A lone phenylalanine, with an acidic residue about one helical turn to either side, is the only aromatic residue at this site on the target, an HTH hxlR-type domain-containing protein. The rest of the site mixes nonpolar, polar and charged residues, mostly on helices.

Target sequence: MENPESPAKAPAASIPDVFDPTCSSRHALELIAGKWPMLIISALEGGPMRNAALMRRLGDISQKMLTQTLKELERNGLVIREDKKTVPPHVEYSLSPIGRSLSETLLVLDRWAETHFGALDVARERYDAERDK

The starting design is a helical minibinder of 82 residues: SPREIEVARKFRELMRKLSRKYKNSFSIRLAIRMEIAAPTGELTNAIIDTALRYLRYFYPKAKGEEAKKIRAMYREVLALKQ

Predicted structure:
């Protein structure tokens, strides 16, 4: 039995807590948990792109999924949508400064995966082989 | 170079198929990085070596025409090294 002294004091302002479901840091993690947000951020590393170019680079994404995901990324300040207001219409998407910072973090994750994917594959194959008996 | 751009695009198309079939989403992320790097002259040996590593990872899992495509892609990617 333990009587820890008092509830922890509230953290100093601006300390994020990813285990608090109302914290914006938790929301950011949930936003990018899906496949498409992370791939869109990576696809924009090379500079601004139109919707059609993103569709081609990403491959298997539907137009609906791309539009929805781009809107969500824009709403969260990770992607900038620029309507060039030309004829014919020209809209481009690019990374915001915060979106570019996230892109750099994703590169670190990519290197982790590249280092370990052999081991991950062995584990998955072992699991699948036991299930196929 | 035009060769790098062409190879990167072909590699990406192959990784899209293989990543779905063998459930390896990281190979498609590398393919996107290659496609971005090729036109800017930033396709480093590090990226090329990682692409070769994914092809070696997929090759023993494949048979017939798929294995032939992976082997052909391996030769094209290897030829990009400096």
């Amino acid at each position: 039995m333990e009587n820890p002294e008092s509830p922890a004091k509230a953290p100093a302002a601006s300390i994020p807590d990813v285990f608090d479901p109302t914290c914006s840091s938790r929301h950011a993690l949930e936003l990018i948990a899906g496949k498409w947000p992370m791939l869109i951020i990576s696809a924009l590393e090379g500079g601004p792109m139109r919707n059609a170019a993103l569709m081609r680079r990403l491959g298997d994404i539907s137009q609906k999924m791309l539009t929805q995901t781009l809107k969500e990324l824009e709403r969260n300040g990770l992607v900038i949508r620029e309507d060039k207001k030309t004829v014919p219409p020209h809209v481009e998407y690019s990374l915001s400064p915060i979106g570019r910072s996230l892109s750099e973090t994703l590169l670190v994750l990519d290197r982790w995966a590249e280092t370990h994917f052999g081991a991950l594959d062995v584990a998955r194959e072992r699991y699948d082989a036991e299930r196929d008996k | 170079s035009p060769r790098e751009i062409e190879v990167a695009r072909k590699f990406r198309e192959l990784m899209r198929k293989l990543s779905r079939k063998y459930k390896n989403s990281f190979s498609i992320r590398l393919a996107i990085r290659m496609e971005i790097a090729a036109p800017t002259g930033e396709l480093t040996n590090a990226i090329i070596d990682t692409a070769l590593r994914y092809l070696r990872y997929f090759y023993p899992k494949a048979k017939g025409e798929e294995a032939k495509k992976i082997r052909a892609m391996y030769r094209e990617v290897l030829a990009l090294k400096q």

All structures here are computed, and each outcome reflects a prediction about the interface rather than a measured affinity. Each design makes one replacement in the reference, the best binder so far.

## Design 1: R33->L

The replacement R33->L, on binder helix 2, is predicted to weaken binding. The arginine rests against target L107 and forms a salt bridge with E114, although it lies near the target's like-charged R111. The leucine variant cannot be placed reliably on the target, so its contacts are unknown. The starting design remains the reference.

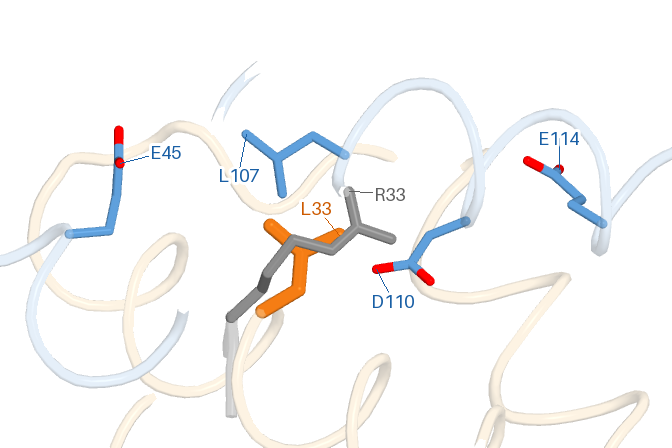
R33->L, with the old side chain in gray, the new one in orange, and target E45, L107, D110 and E114 in blue. Throughout, dashed lines are the polar contacts of just the one model drawn; the text follows the consensus of the predictions, so the two can differ.

## Design 2: T50->S

With T50->S, on helix 3, predicted binding is improved. Threonine only leans on target E114, whereas serine hydrogen-bonds to it, perhaps because the hydroxyl turns more freely without the neighboring methyl group. Binder R33 loses its salt bridge to E114, but R29 gains contact with target M38, and I36 with target G46 and R57. S50 is carried forward.

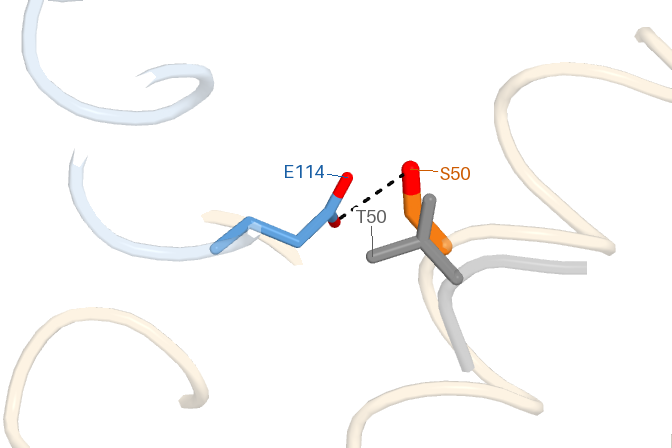
T50->S beside target E114.

## Design 3: I28->M

On helix 2, I28->M is predicted to strengthen binding greatly. Both side chains lie against target L39, and the longer, unbranched methionine may adapt better to that nonpolar surface. Binder R16 also gains contact with target G59, and binder F26 with target M38, suggesting a closer overall fit. This design becomes the reference.

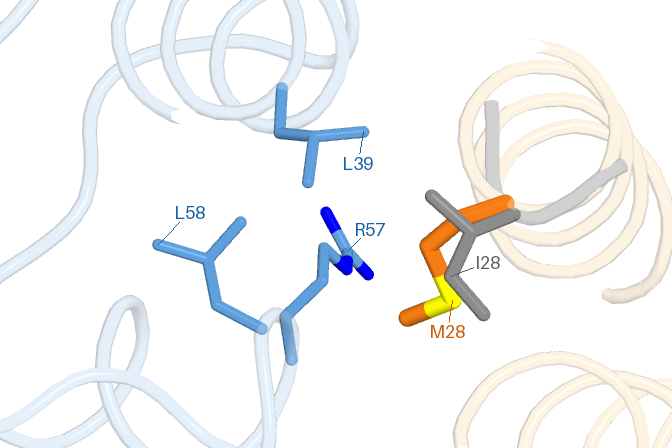
I28->M with target L39, R57 and L58.

## Design 4: I36->N

I36->N, farther along helix 2, leaves predicted binding essentially unchanged. Isoleucine touches target A43, G46 and R57. Asparagine keeps the G46 contact and hydrogen-bonds to R57 and the backbone of target S42, while other contacts around R57 rearrange. The polar gains may simply offset the lost packing. The reference keeps I36.

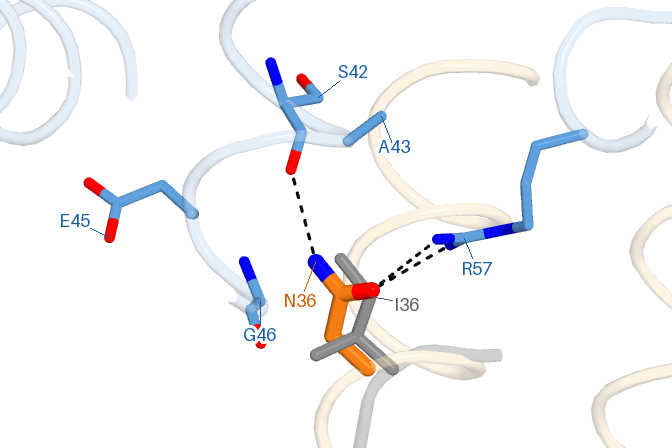
I36->N among target S42, A43, G46 and R57.

## Design 5: R29->M

The design carrying R29->M, on helix 2, is expected to be a much weaker binder. Arginine lies against target M38, L39, L106 and D110, hydrogen-bonds to S42 and the M38 backbone, and forms a salt bridge with D110. Methionine preserves the nonpolar contacts but none of the polar ones, which probably explains the loss. A new hydrogen bond from binder Y54 to target D110 does not compensate, and R29 stays.

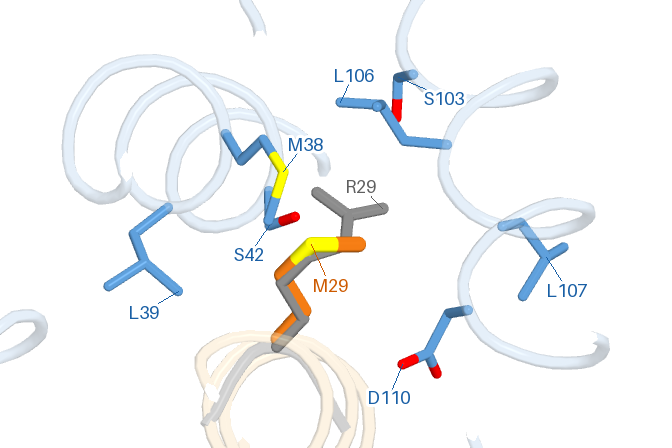
R29->M with target M38, L39, S42, L106 and D110.

## Design 6: Y54->I

On helix 3, Y54->I is predicted to diminish binding sharply. The tyrosine rests on target E114, whereas isoleucine meets F117 instead. Binder N24, F26 and M28 lose their respective contacts with target F117, M38 and L39, so the ring may help seat the binder as a whole. Y54 is retained.

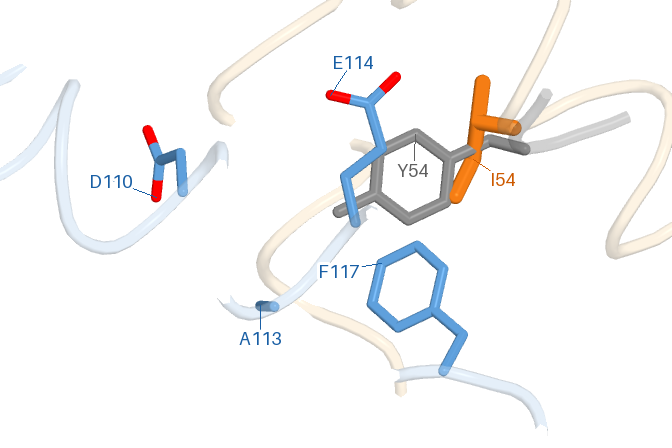
Y54->I facing target D110, A113, E114 and F117.

## Design 7: Y54->R

With Y54->R, predicted binding is greatly reduced. Although its charge complements target E114, arginine only grazes that residue and F117. Binder N24 again loses target F117, and binder F26 loses target M38 and L109. A flexible cation appears to be a poor substitute for the broad ring, and the reference is unchanged.

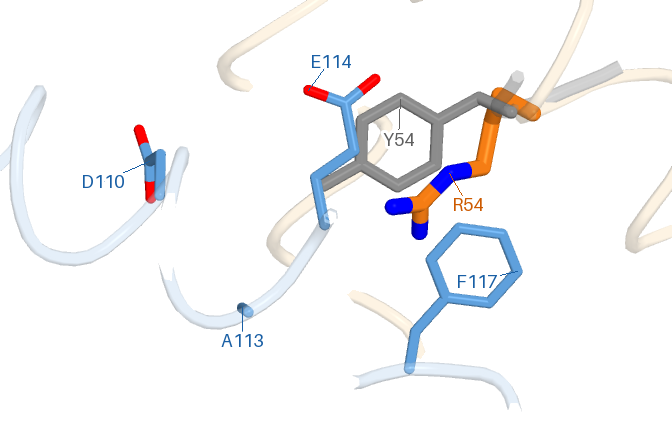
Y54->R facing target D110, A113, E114 and F117.

## Design 8: R53->Y

The neighboring replacement R53->Y is predicted to weaken binding. Both residues lie against target E114, but tyrosine trades the salt bridge for a hydrogen bond to the glutamate's backbone. Binder R29 also loses its hydrogen bonds to target M38 and S42, so the cost may be partly indirect. R53 stays.

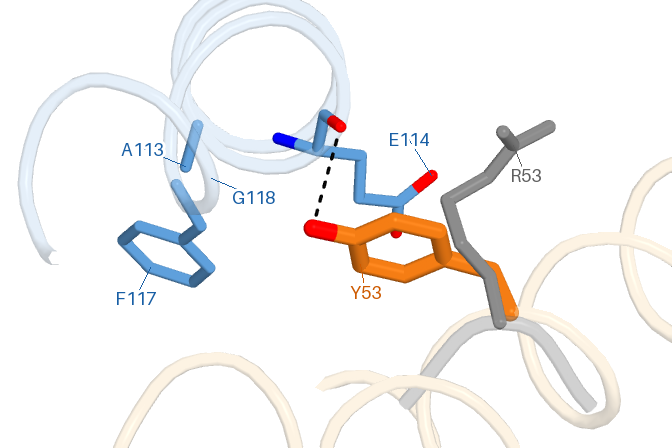
R53->Y near target A113, E114, F117 and G118.

## Design 9: R29->T

R29->T is expected to give a far weaker binder. Of the arginine's whole network, the short threonine keeps only a packing contact with target D110, and a new salt bridge between binder R33 and target E45 does not make up the difference. Together with the methionine variant, this suggests that the position needs both reach and a charged, hydrogen-bonding tip. The reference keeps R29.

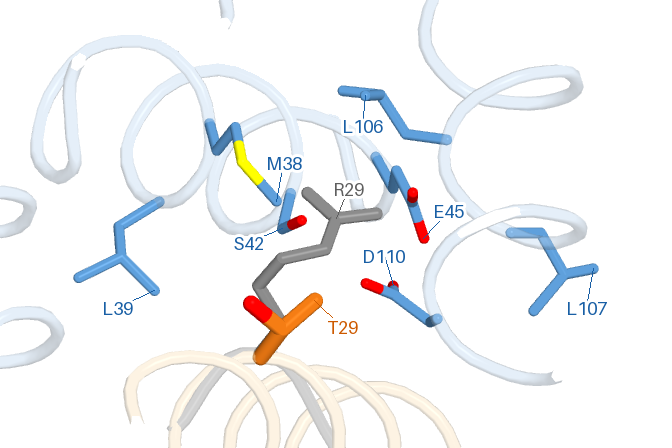
R29->T with target M38, S42, E45, L106 and D110.

## Design 10: I32->R

On helix 2, I32->R is predicted to diminish binding severely. Isoleucine nestles among target L39, S42, A43 and R57. A long cation plausibly suits neither this compact, largely nonpolar patch nor the charge of R57, but the variant has no dependable modelled placement to confirm this. I32 is retained.

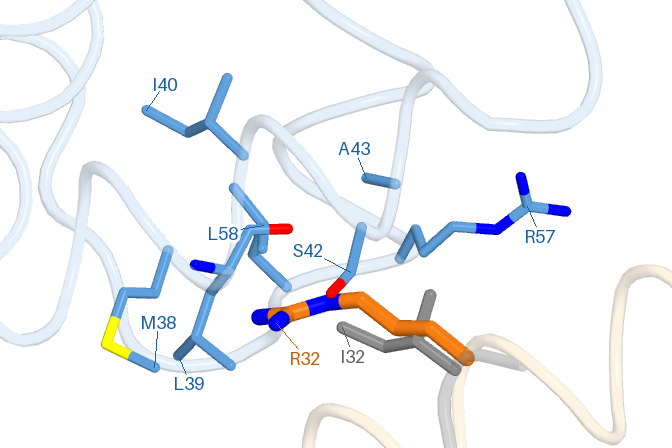
I32->R, overlaid on the reference's pose, with target L39, S42, A43 and R57.

## Design 11: R33->L

Made in the reference that now carries S50 and M28, R33->L is predicted to weaken binding greatly. Here the arginine's only contact is with target L107, so the earlier E114 salt bridge cannot be its whole value. The leucine variant's placement is again uncertain, and the contacts do not explain so large a loss. R33 stays.

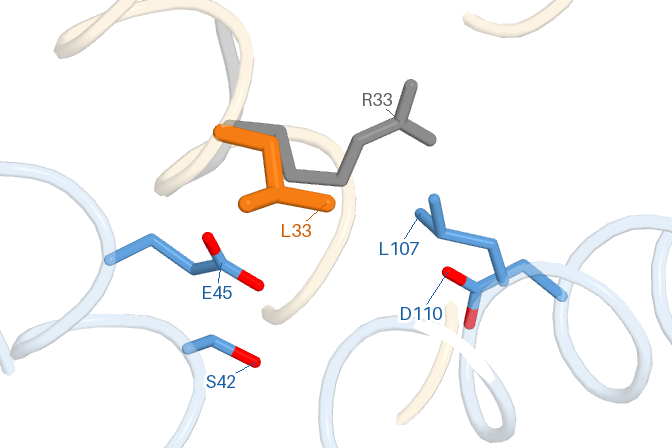
R33->L with target S42, E45, L107 and D110.

## Design 12: R20->N

On helix 1, R20->N is predicted to boost binding. Arginine forms a salt bridge with D60 in a target loop, while asparagine hydrogen-bonds to both D60 and target K35. A neutral amide can donate to the acid and accept from the lysine, which may suit this mixed pair better than a positive charge does. N20 joins the reference.

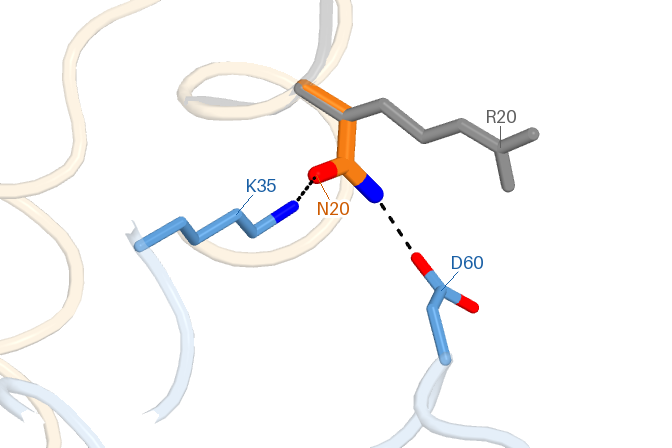
R20->N beside target K35 and D60.

## Design 13: N20->Y

With N20->Y, predicted binding is reduced. The hydrogen bonds to target K35 and D60 disappear, and tyrosine merely brushes K35. Its bulky ring probably cannot put a polar group where the compact amide sits. N20 is kept.

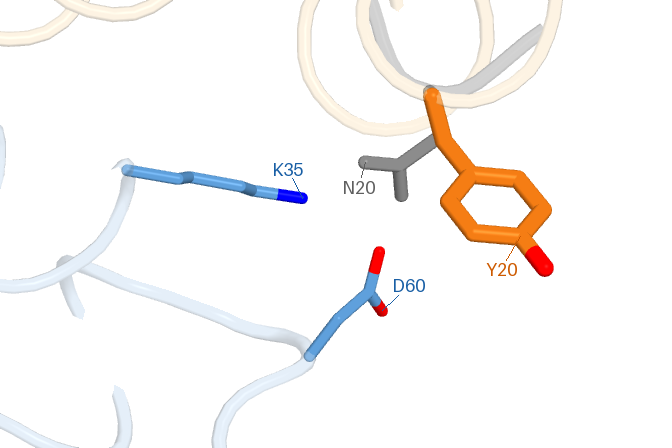
N20->Y beside target K35 and D60.

## Design 14: Y54->R

Repeated with N20 in place, Y54->R is expected to give a much weaker binder. The tyrosine's contact with target E114 is lost, and arginine finds no lasting partner. Binder N24 and F26 again part from target F117 and M38, and binder R29 loses its hydrogen bond to the M38 backbone. This supports a seating role for Y54, which stays.

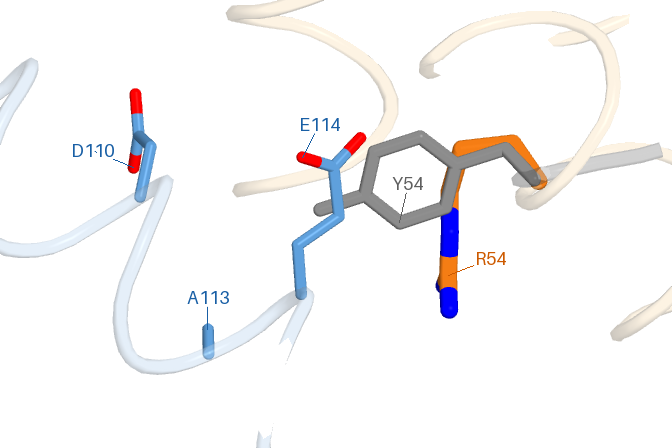
Y54->R with target D110, A113 and E114.

## Design 15: S25->V

Early in helix 2, S25->V is predicted to strengthen binding. Serine hardly reaches target K35 and L39, whereas valine fits against both and against M38. Its branched hydrocarbon side chain probably fills space that the small polar residue leaves open. V25 is carried forward.

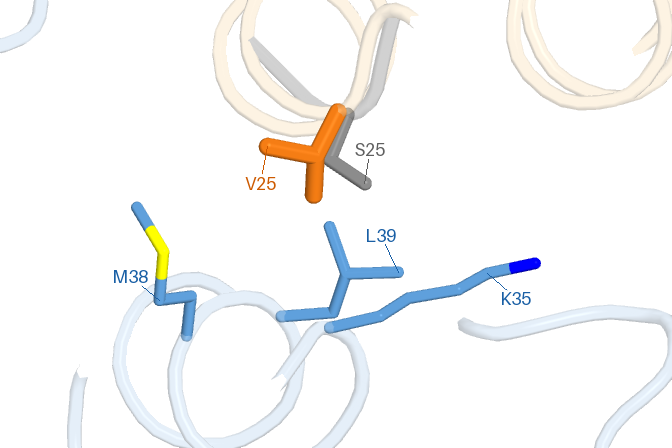
S25->V with target K35, M38 and L39.

## Design 16: T40->Q

With T40->Q, late in helix 2, predicted binding is about the same. Threonine has no persistent contact with the target, and glutamine only skims target G46, while binder Y57 loses contact with target G118. The position seems peripheral, and the reference keeps T40.

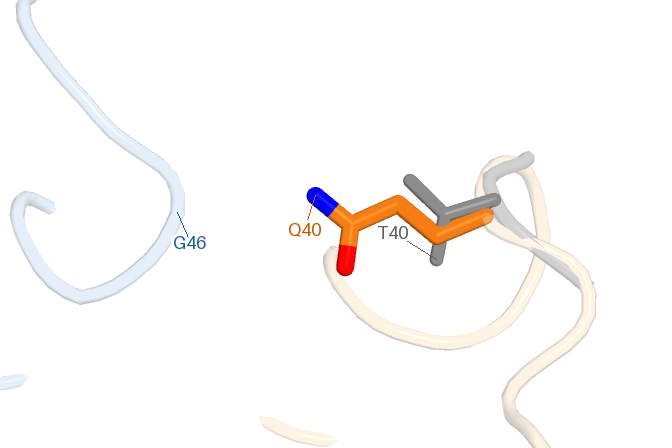
T40->Q near target G46.

## What the target asks of a binder

The best design overall is design 15, which combines R20->N, S25->V, I28->M and T50->S. It is expected to be a much stronger binder than the starting design, and its interface is predicted with confidence.

Final sequence: SPREIEVARKFRELMRKLSNKYKNVFSMRLAIRMEIAAPTGELTNAIIDSALRYLRYFYPKAKGEEAKKIRAMYREVLALKQ

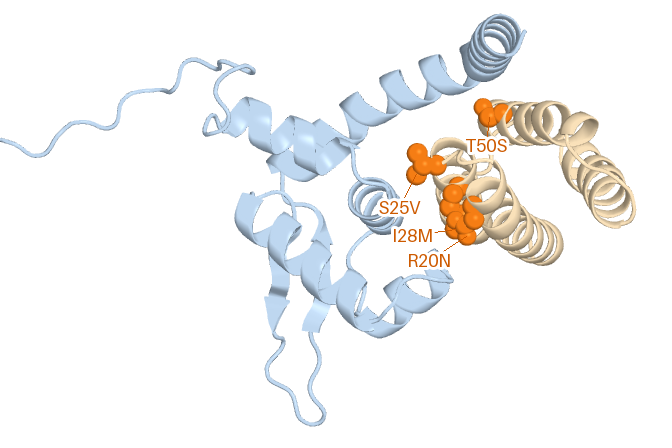
The final complex, with the target in pale blue, the binder in pale orange and the side chains that differ from the start as orange spheres.

The predictions favor an interface centered on binder helix 2. Arginine at position 29 ties together target D110, S42 and the M38 backbone. Around it, nonpolar V25, F26, M28 and I32 cover the target surface at M38, L39 and A43. Arginine is also preferred to leucine at position 33, where it pairs with target D110 in the final model.

On helix 3, the favored residues gather around target E114: a small hydroxyl at 50, a cation at 53 and a tyrosine at 54 that also meets target F117. Binder Y57 and K61 extend the interface to target D121, though neither is varied here. On helix 1, a compact amide at 20 suits the target's K35 and D60.

Binder positions 36 and 40 tolerate the amides tried, with no predicted gain. The predictions disfavor giving up the arginines at 29, 33 or 53 for the neutral residues tried, placing arginine at 32 or tyrosine at 20, and exchanging the ring at 54 for a branched or positively charged side chain.